# Mutating a minibinder against a HicB family antitoxin

The target was a type II toxin-antitoxin system HicB family antitoxin from Verrucomicrobiota.

Target sequence: MDNLLKYRRMALKMAEIVDLGDYEGYAAKIPGFAGLMAVGASKREAVSELASALDDWMSLALKRGLGLPALNAPKTSRSRVLVSA

Starting binder, the first template: MSEEAREKAEEILALLDELLAIAKSGEEAAEFYRLYLEVLLERGDEKNARRFLRYLLLEAKAEHGEEKSKEAKKVYKKIIKAVKKFMKVAAKAQ

Here is the predicted structure of the unmutated complex.
């Protein structure tokens, strides 16, 4: 039970902020999670939205049988390679 | 969100579907981008839809310059055009 919640918390700590420029606001994403991102008017809002997006991303990835990305940044100089149909 | 802006956003959804169909081996992001845009449209969240499409524009320009198939590059070019159209329509609706 706690393992997935801990995974989620650790993934969110890896979030990266993208400034959209021109006062458009921010996006937040997590490296290694293809397509996982969210947006908001502030960095805090973008990260808050990212948490909900991560839940959906994880559900869809697991439903597709893709597995969840590794979170250990020091060990991820080589990305995880998965073969999927 | 205006009806015209929604129509342009739906064109972008269709382009993301094209990208999914082409890119069996690297465009997994397109499925999640499509899902997120759908959520924003269902919520009527025009401001965040605009922010998302701004992000998508930046990503499409970056992907266009990377090693991609000719088919995927064509779809990314269409996405860039469609996002610019959306931005014009959304600005007029203010």
């Amino acid at each position: 039970m706690d393992n997935l919640l801990k995974y989620r918390r650790m993934a969110l700590k890896m979030a990266e902020i993208v400034d959209l420029g021109d006062y458009e606001g921010y996006a937040a994403k997590i490296p290694g999670f293809a397509g996982l991102m969210a947006v908001g008017a502030s960095k805090r809002e973008a990260v808050s939205e990212l948490a909900s997006a991560l839940d959906d991303w994880m559900s869809l990835a697991l439903k597709r049988g893709l597995g969840l990305p590794a979170l250990n940044a020091p060990k991820t100089s080589r990305s995880r390679v998965l073969v999927s149909a | 969100m205006s009806e015209e802006a929604r129509e342009k956003a739906e064109e972008i959804l269709a382009l993301l579907d094209e990208l999914l169909a082409i890119a069996k081996s690297g465009e997994e992001a397109a499925e999640f981008y499509r899902l997120y845009l759908e959520v924003l449209l269902e919520r009527g969240d025009e401001k965040n839809a605009r922010r998302f499409l701004r992000y998508l524009l930046l990503e499409a320009k970056a992907e266009h310059g990377e090693e991609k198939s000719k088919e995927a590059k064509k779809v990314y070019k269409k996405i860039i055009k469609a996002v610019k159209k959306f931005m014009k329509v959304a600005a007029k609706a203010q």

All structures and binding changes here were predicted by computation, not observed in experiments.

## Variant 1

Glu28Val, Tyr36Val, Arg51Ile and Arg54Leu in the binder were together predicted to be very harmful. No reliable binding arrangement emerged. In the template, Tyr36, Arg51 and Arg54 hydrogen-bonded to the target backbone at Val39, Glu24 and Leu20, respectively. Aliphatic side chains cannot make those bonds, which may explain the loss.

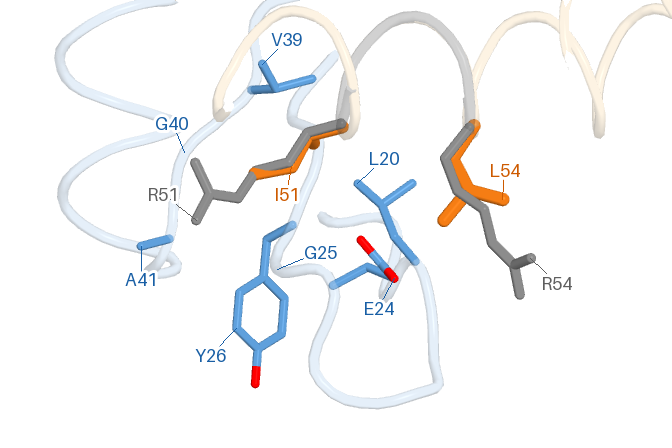
Arg51Ile and Arg54Leu overlaid on the template's pose near target Leu20, Glu24 and Val39, with old side chains gray, new ones orange and target residues blue. These views use one predicted model apiece and draw its polar contacts as dashes; the text goes by what most predictions agree on, which may be fewer bonds.

## Variant 2

Tyr33Phe, Arg43Lys, Arg50Lys and Tyr55Arg were predicted to be strongly harmful, and the binder could not be placed with confidence. The least conservative mutation, Tyr55Arg, put a charge where a ring had covered target Leu20, Ala27 and Met37. That made it the likeliest cause, though it was not tested alone.

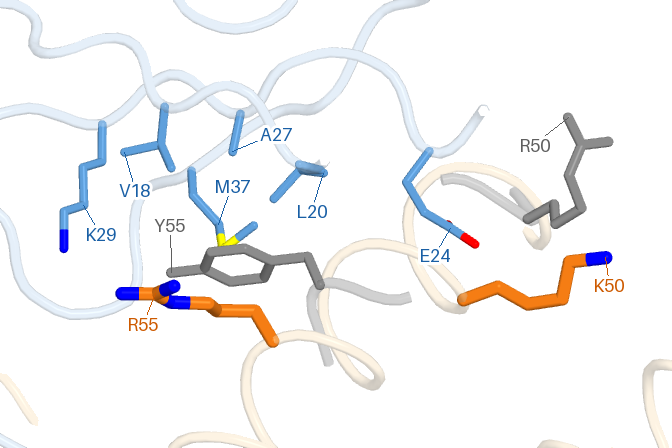
Tyr55Arg and Arg50Lys with target Leu20, Glu24, Ala27 and Met37.

## Variant 3

The combination of Phe32Met, Tyr33Gln, Leu35Arg and Tyr36Gln was predicted to be harmful. Gln36 hydrogen-bonded to the target backbone at Gly35 and Met37, but gave up tyrosine's packing along Met37 to Val39. Gln33 only grazed target Gly35, and Met32 lost target Leu60. The new polar bonds apparently could not make up for the lost packing.

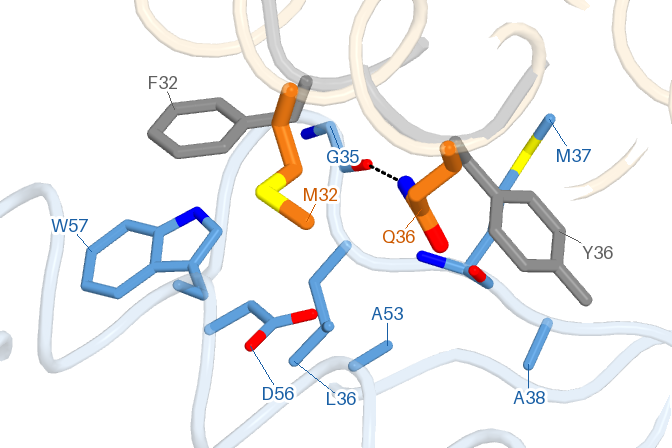
Tyr36Gln and Phe32Met with target Gly35, Met37 and Trp57.

## Variant 4

Glu31Thr, Asn48Ile and Arg51Glu were predicted to be very harmful, leaving no dependable model of the complex. Binder Glu31 had paired with target Arg64, while Arg51 had lain across target Leu20, Glu24 and Val39 to Ala41. A shorter, acidic residue at 51 would probably cover less surface and repel Glu24.

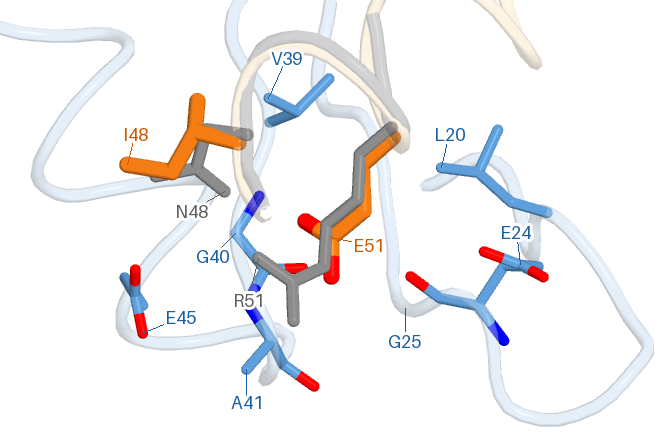
Arg51Glu and Asn48Ile overlaid on the template's pose near target Glu24, Val39 and Glu45.

## Variant 5

Together, Phe32Met, Tyr33Gln, Lys47Ala and Arg54Lys were predicted to be harmful. Met32 kept its predecessor's partners, and Lys54 kept the polar bonds to target Leu20 and Asp22. However, the binder shifted: Gln33 met target Val81 instead of Gly35 and Met37, and binder Tyr36 also lost Met37. The Tyr33 ring may have helped seat the helix.

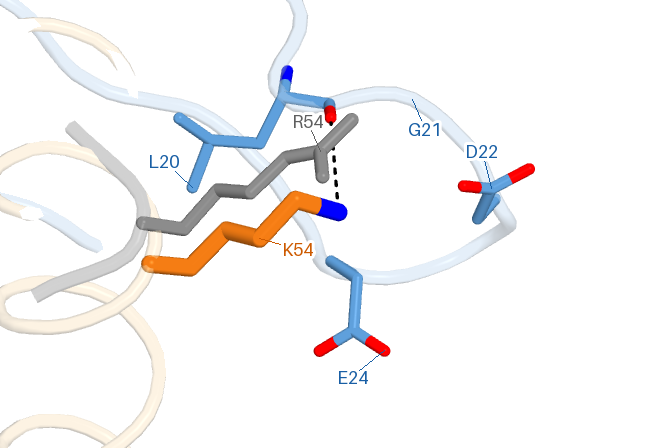
Arg54Lys with target Leu20, Asp22 and Glu24.

## Variant 6

Leu35Val, Tyr36Gln, Asn48Met and Arg54Tyr were predicted to be severely harmful. Gln36 again lost target Ala38 and Val39. Tyr54 reduced the salt bridge with target Asp22 to a hydrogen bond and dropped the backbone bond to target Leu20, which binder Arg51 also stopped covering. Losses on both helices probably added up.

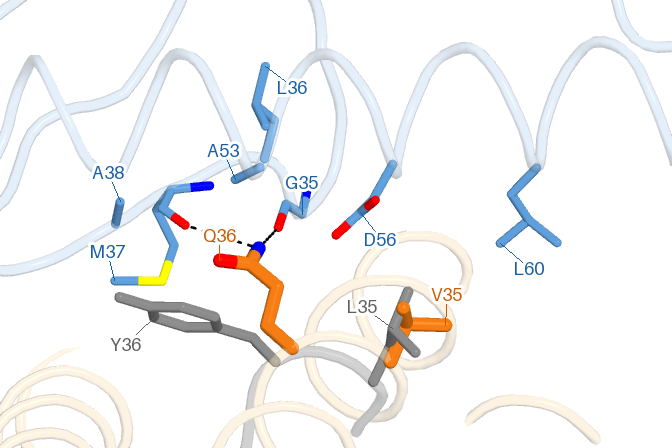
Tyr36Gln and Leu35Val with target Gly35, Met37 and Leu60.

## Variant 7

The set Glu31Leu, Phe32Tyr, Asn48Gln and Glu59Pro was predicted to be harmful. Most packing survived, though the salt bridge to target Arg64 disappeared and binder Arg54 no longer rested against target Leu20. Proline lacks a backbone NH and may have disturbed helix 3, but the contacts did not settle the cause.

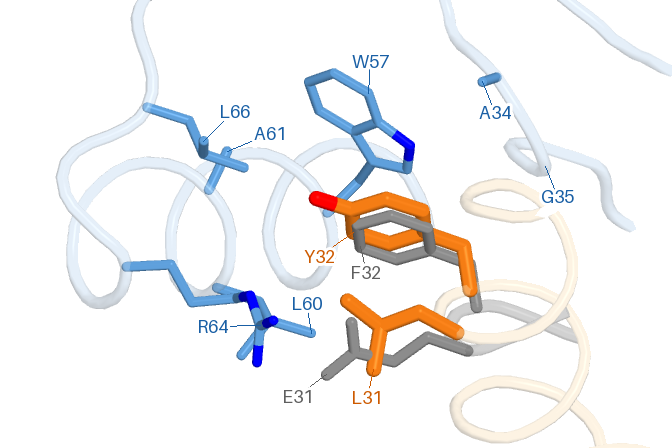
Phe32Tyr and Glu31Leu with target Trp57, Leu60 and Arg64.

## Variant 8

Glu27Asn, Glu31Ala, Tyr36Arg and Val39Lys were predicted to be helpful, and all four entered the template. Where Tyr36 had lain along target Met37 to Val39, Arg36 reached the target helix, forming a salt bridge with Glu49 and resting on Ala53. Binder Lys39 brushed target Asp56, and binder Phe32 gained target Ala61 and Leu66.

Positive charge beside this acidic helix plausibly outweighed losing Glu31's salt bridge to target Arg64, although no mutation could be credited alone.

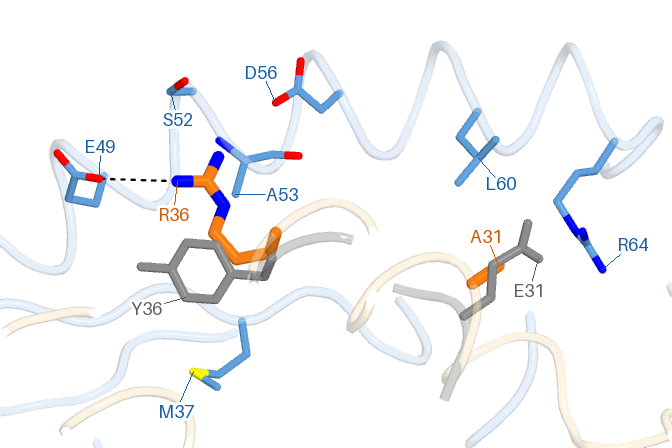
Tyr36Arg and Glu31Ala with target Glu49, Ala53 and Arg64.

## Variant 9

Glu28Val, Phe32Met and Leu35Arg were predicted to be harmless but brought no clear gain, so the template stood. Val28 traded target Leu66 for Trp57, Met32 traded target Ala61 and Leu66 for Ala53 and Asp56, and Arg35 paired with Asp56. Lost contacts with target Arg64 and Lys29 may have offset any benefit.

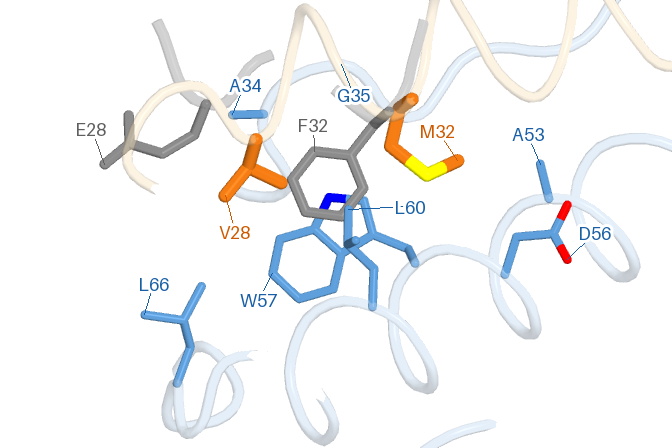
Phe32Met and Glu28Val with target Ala53, Asp56 and Trp57.

## Variant 10

Gly26Glu, Phe32Met, Tyr33Met and Arg51Met were predicted to be very harmful. Met51 lost target Leu20, Ala41 and the backbone bond to Glu24. The binder shifted, and its Arg54 lost the bonds to target Leu20 and Asp22. Methionine mimics arginine's hydrocarbon stem, so the result suggested that the guanidinium tip mattered too.

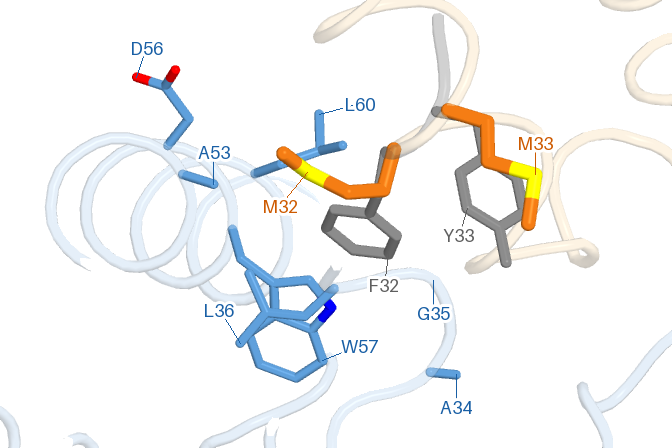
Phe32Met and Tyr33Met with target Gly35, Leu36 and Trp57.

## Variant 11

Glu7Lys, Phe32Met and Tyr55Phe were predicted to be harmless, about level with the template, and were not kept. Lys7 made no lasting target contact, and Met32 sat as in variant 9. Phe55 lost target Leu20 and the hydrogen bond to Lys29 but still covered Val18, Ala27 and Met37, suggesting that the ring mattered more than the hydroxyl.

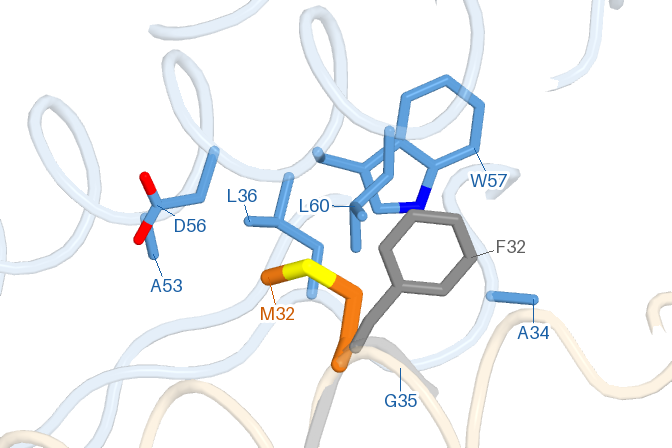
Phe32Met with target Gly35, Ala53, Trp57 and Leu60.

## Variant 12

Introducing Gly26Tyr, Ala29Phe, Arg54Asn and Tyr55Ile was predicted to be harmful. The binder moved, with Tyr26 reaching target Arg64 while Phe29 lost target Ala34. Asn54 made neither of arginine's bonds to target Leu20 and Asp22, and Ile55 lost target Val18, Ala27 and Lys29. Both helix 3 replacements seemed too short.

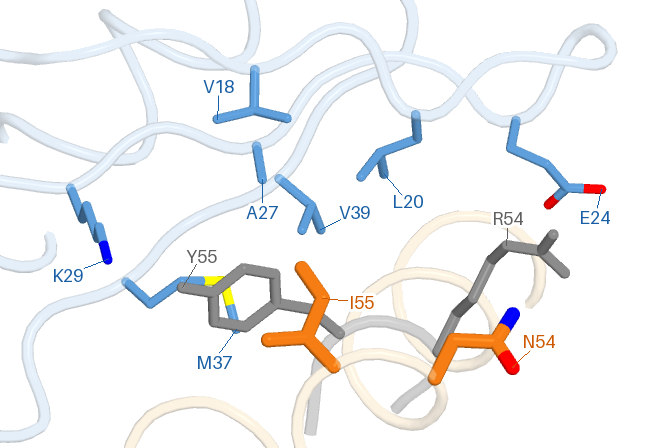
Tyr55Ile and Arg54Asn with target Val18, Leu20, Glu24 and Met37.

## Variant 13

Glu28Val, Phe32Met and Arg54Lys were predicted to be helpful, and this variant became the template. Val28 met target Trp57, and flexible Met32 fitted among target Gly35, Ala53, Asp56, Trp57 and Leu60. Lys54 lost the salt bridge to target Asp22 but kept the Leu20 backbone bond and added packing there. Binder Tyr33 regained target Met37, while Arg36 added hydrogen bonds to target Ser52 and the Glu49 backbone.

Each mutation had appeared earlier without an overall gain, so the benefit probably depended on the combination.

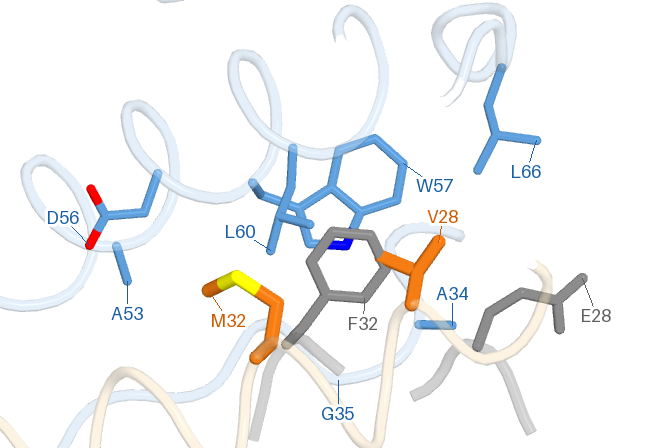
Phe32Met and Glu28Val with target Gly35, Trp57 and Leu60.

## Variant 14

Binder mutations Leu20Glu, Arg36Met and Asn48Thr were predicted to be harmful. Met36 lay against target Met37, abandoning arginine's network with Glu49, Ser52 and Asp56. Thr48 lost the hydrogen bond to target Glu45, and binder Arg43 separated from target Glu49. A new salt bridge from Glu20 to target Arg64 apparently could not compensate.

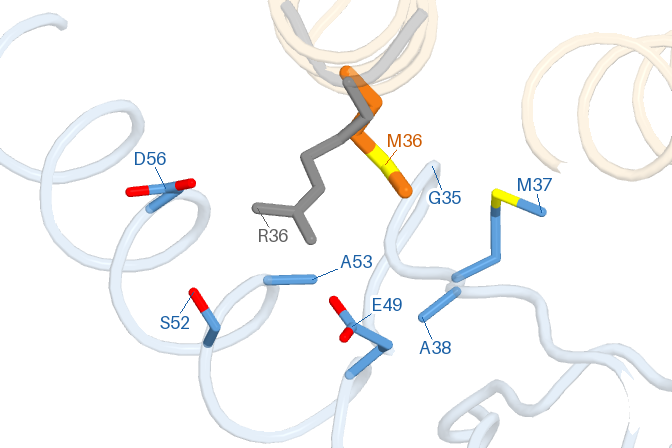
Arg36Met with target Met37, Glu49, Ser52 and Asp56.

## Variant 15

Arg36Val, Arg43Val, Arg51Tyr and Phe52Ile were predicted to be strongly harmful, and no trustworthy bound position was found. The valines removed both salt-bridge partners of target Glu49, while the other mutations replaced side chains covering target Val39. Charge and shape complementarity probably suffered together.

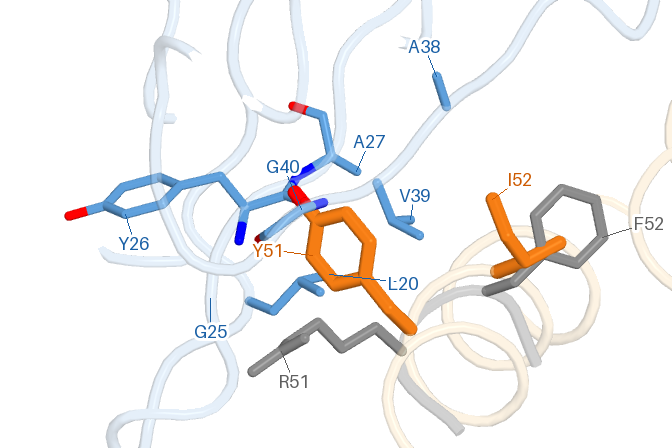
Arg51Tyr and Phe52Ile overlaid on the template's pose near target Leu20, Val39 and Gly40.

## Variant 16

Tyr33Met, Arg43Tyr, Lys54Tyr and Tyr55Arg were jointly predicted to be very harmful. Neither new tyrosine held onto the target, so the bonds those positions had made to Glu49 and Leu20 vanished. Arg55 kept target Ala27 and Met37 but lost Val18 and Leu20, again suggesting that this hydrophobic patch preferred a ring.

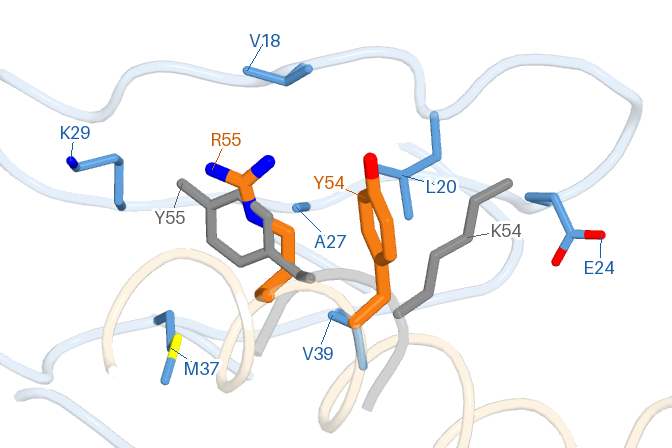
Tyr55Arg and Lys54Tyr with target Val18, Leu20, Ala27 and Met37.

## Variant 17

Arg36Gln, Arg51Phe, Lys54Trp and Leu56Gly were predicted to be severely harmful. Gln36 left the target's acidic helix for the Met37 backbone. Phe51 packed broadly and Trp54 met target Tyr23, but the backbone bonds to target Glu24 and Leu20 were gone. Aromatic bulk seemed a poor substitute for those bonds, and Gly56 may have loosened helix 3.

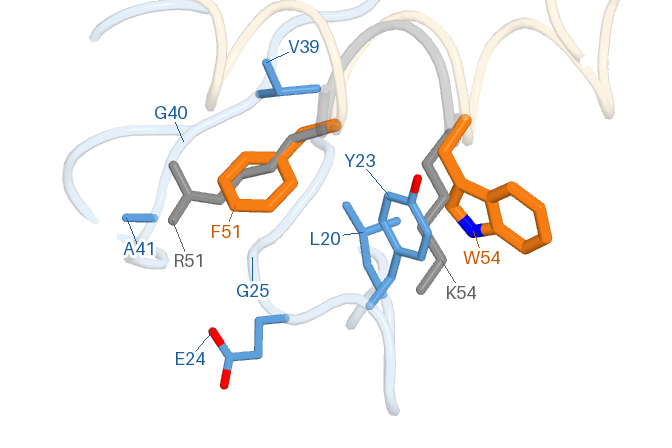
Arg51Phe and Lys54Trp with target Leu20, Tyr23 and Glu24.

## Variant 18

Combining Ala31Ser, Met32Gln, Tyr33Leu and Asn48Arg was predicted to be very harmful. The contacts explained this poorly, since Arg48 gained salt bridges to target Glu45 and Glu49, and Leu33 added target Val81 and Leu82. Possible costs were burying polar Gln32 beside target Trp57 and Leu60, despite its new backbone bond, and losing binder Arg36's hydrogen bonds to target Ser52 and the Glu49 backbone.

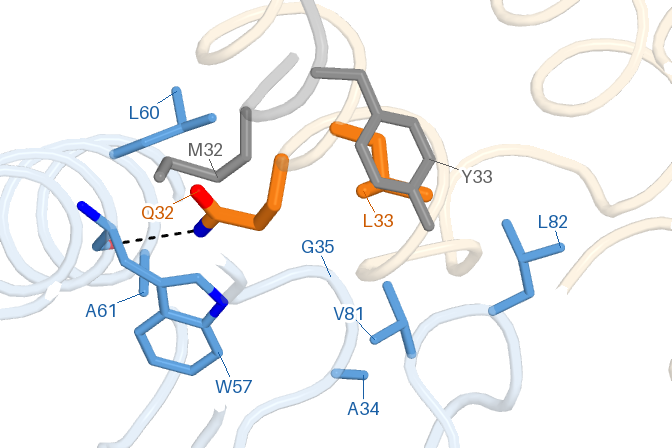
Met32Gln and Tyr33Leu with target Trp57, Leu60, Val81 and Leu82.

## What the target wants from a binder

The best design was variant 13, predicted to be far better than the start, with a confidently modelled interface. It carried Glu27Asn, Glu28Val, Glu31Ala, Phe32Met, Tyr36Arg, Val39Lys and Arg54Lys.

Final sequence: MSEEAREKAEEILALLDELLAIAKSGNVAAAMYRLRLEKLLERGDEKNARRFLKYLLLEAKAEHGEEKSKEAKKVYKKIIKAVKKFMKVAAKAQ

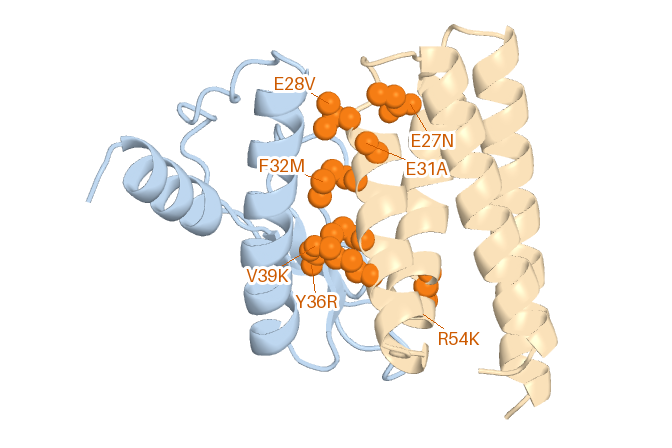
The final complex, with the target pale blue, the binder pale orange and side chains that differ from the start as orange spheres.

Because mutations came in groups, preferences at single positions remained inferences. On binder helix 2, the predictions favored positive side chains (Arg36, Lys39 and Arg43) facing target Glu49 and Asp56. They also favored a hydrophobic residue at 32, with Val28 alongside, against target Trp57, and Tyr33 over target Gly35 and Met37.

On helix 3, they favored Arg51 spanning target Leu20 and Val39 while bonding to the Glu24 backbone. Position 54 suited lysine or arginine reaching the target's Leu20 backbone, and 55 suited an aromatic ring over target Val18, Ala27 and Met37.

The predictions disfavored replacing Arg51, removing the charge at 36 or 54, and putting glutamine at 32 or 33 or arginine at 55. Extra contacts elsewhere did not rescue variants with those changes.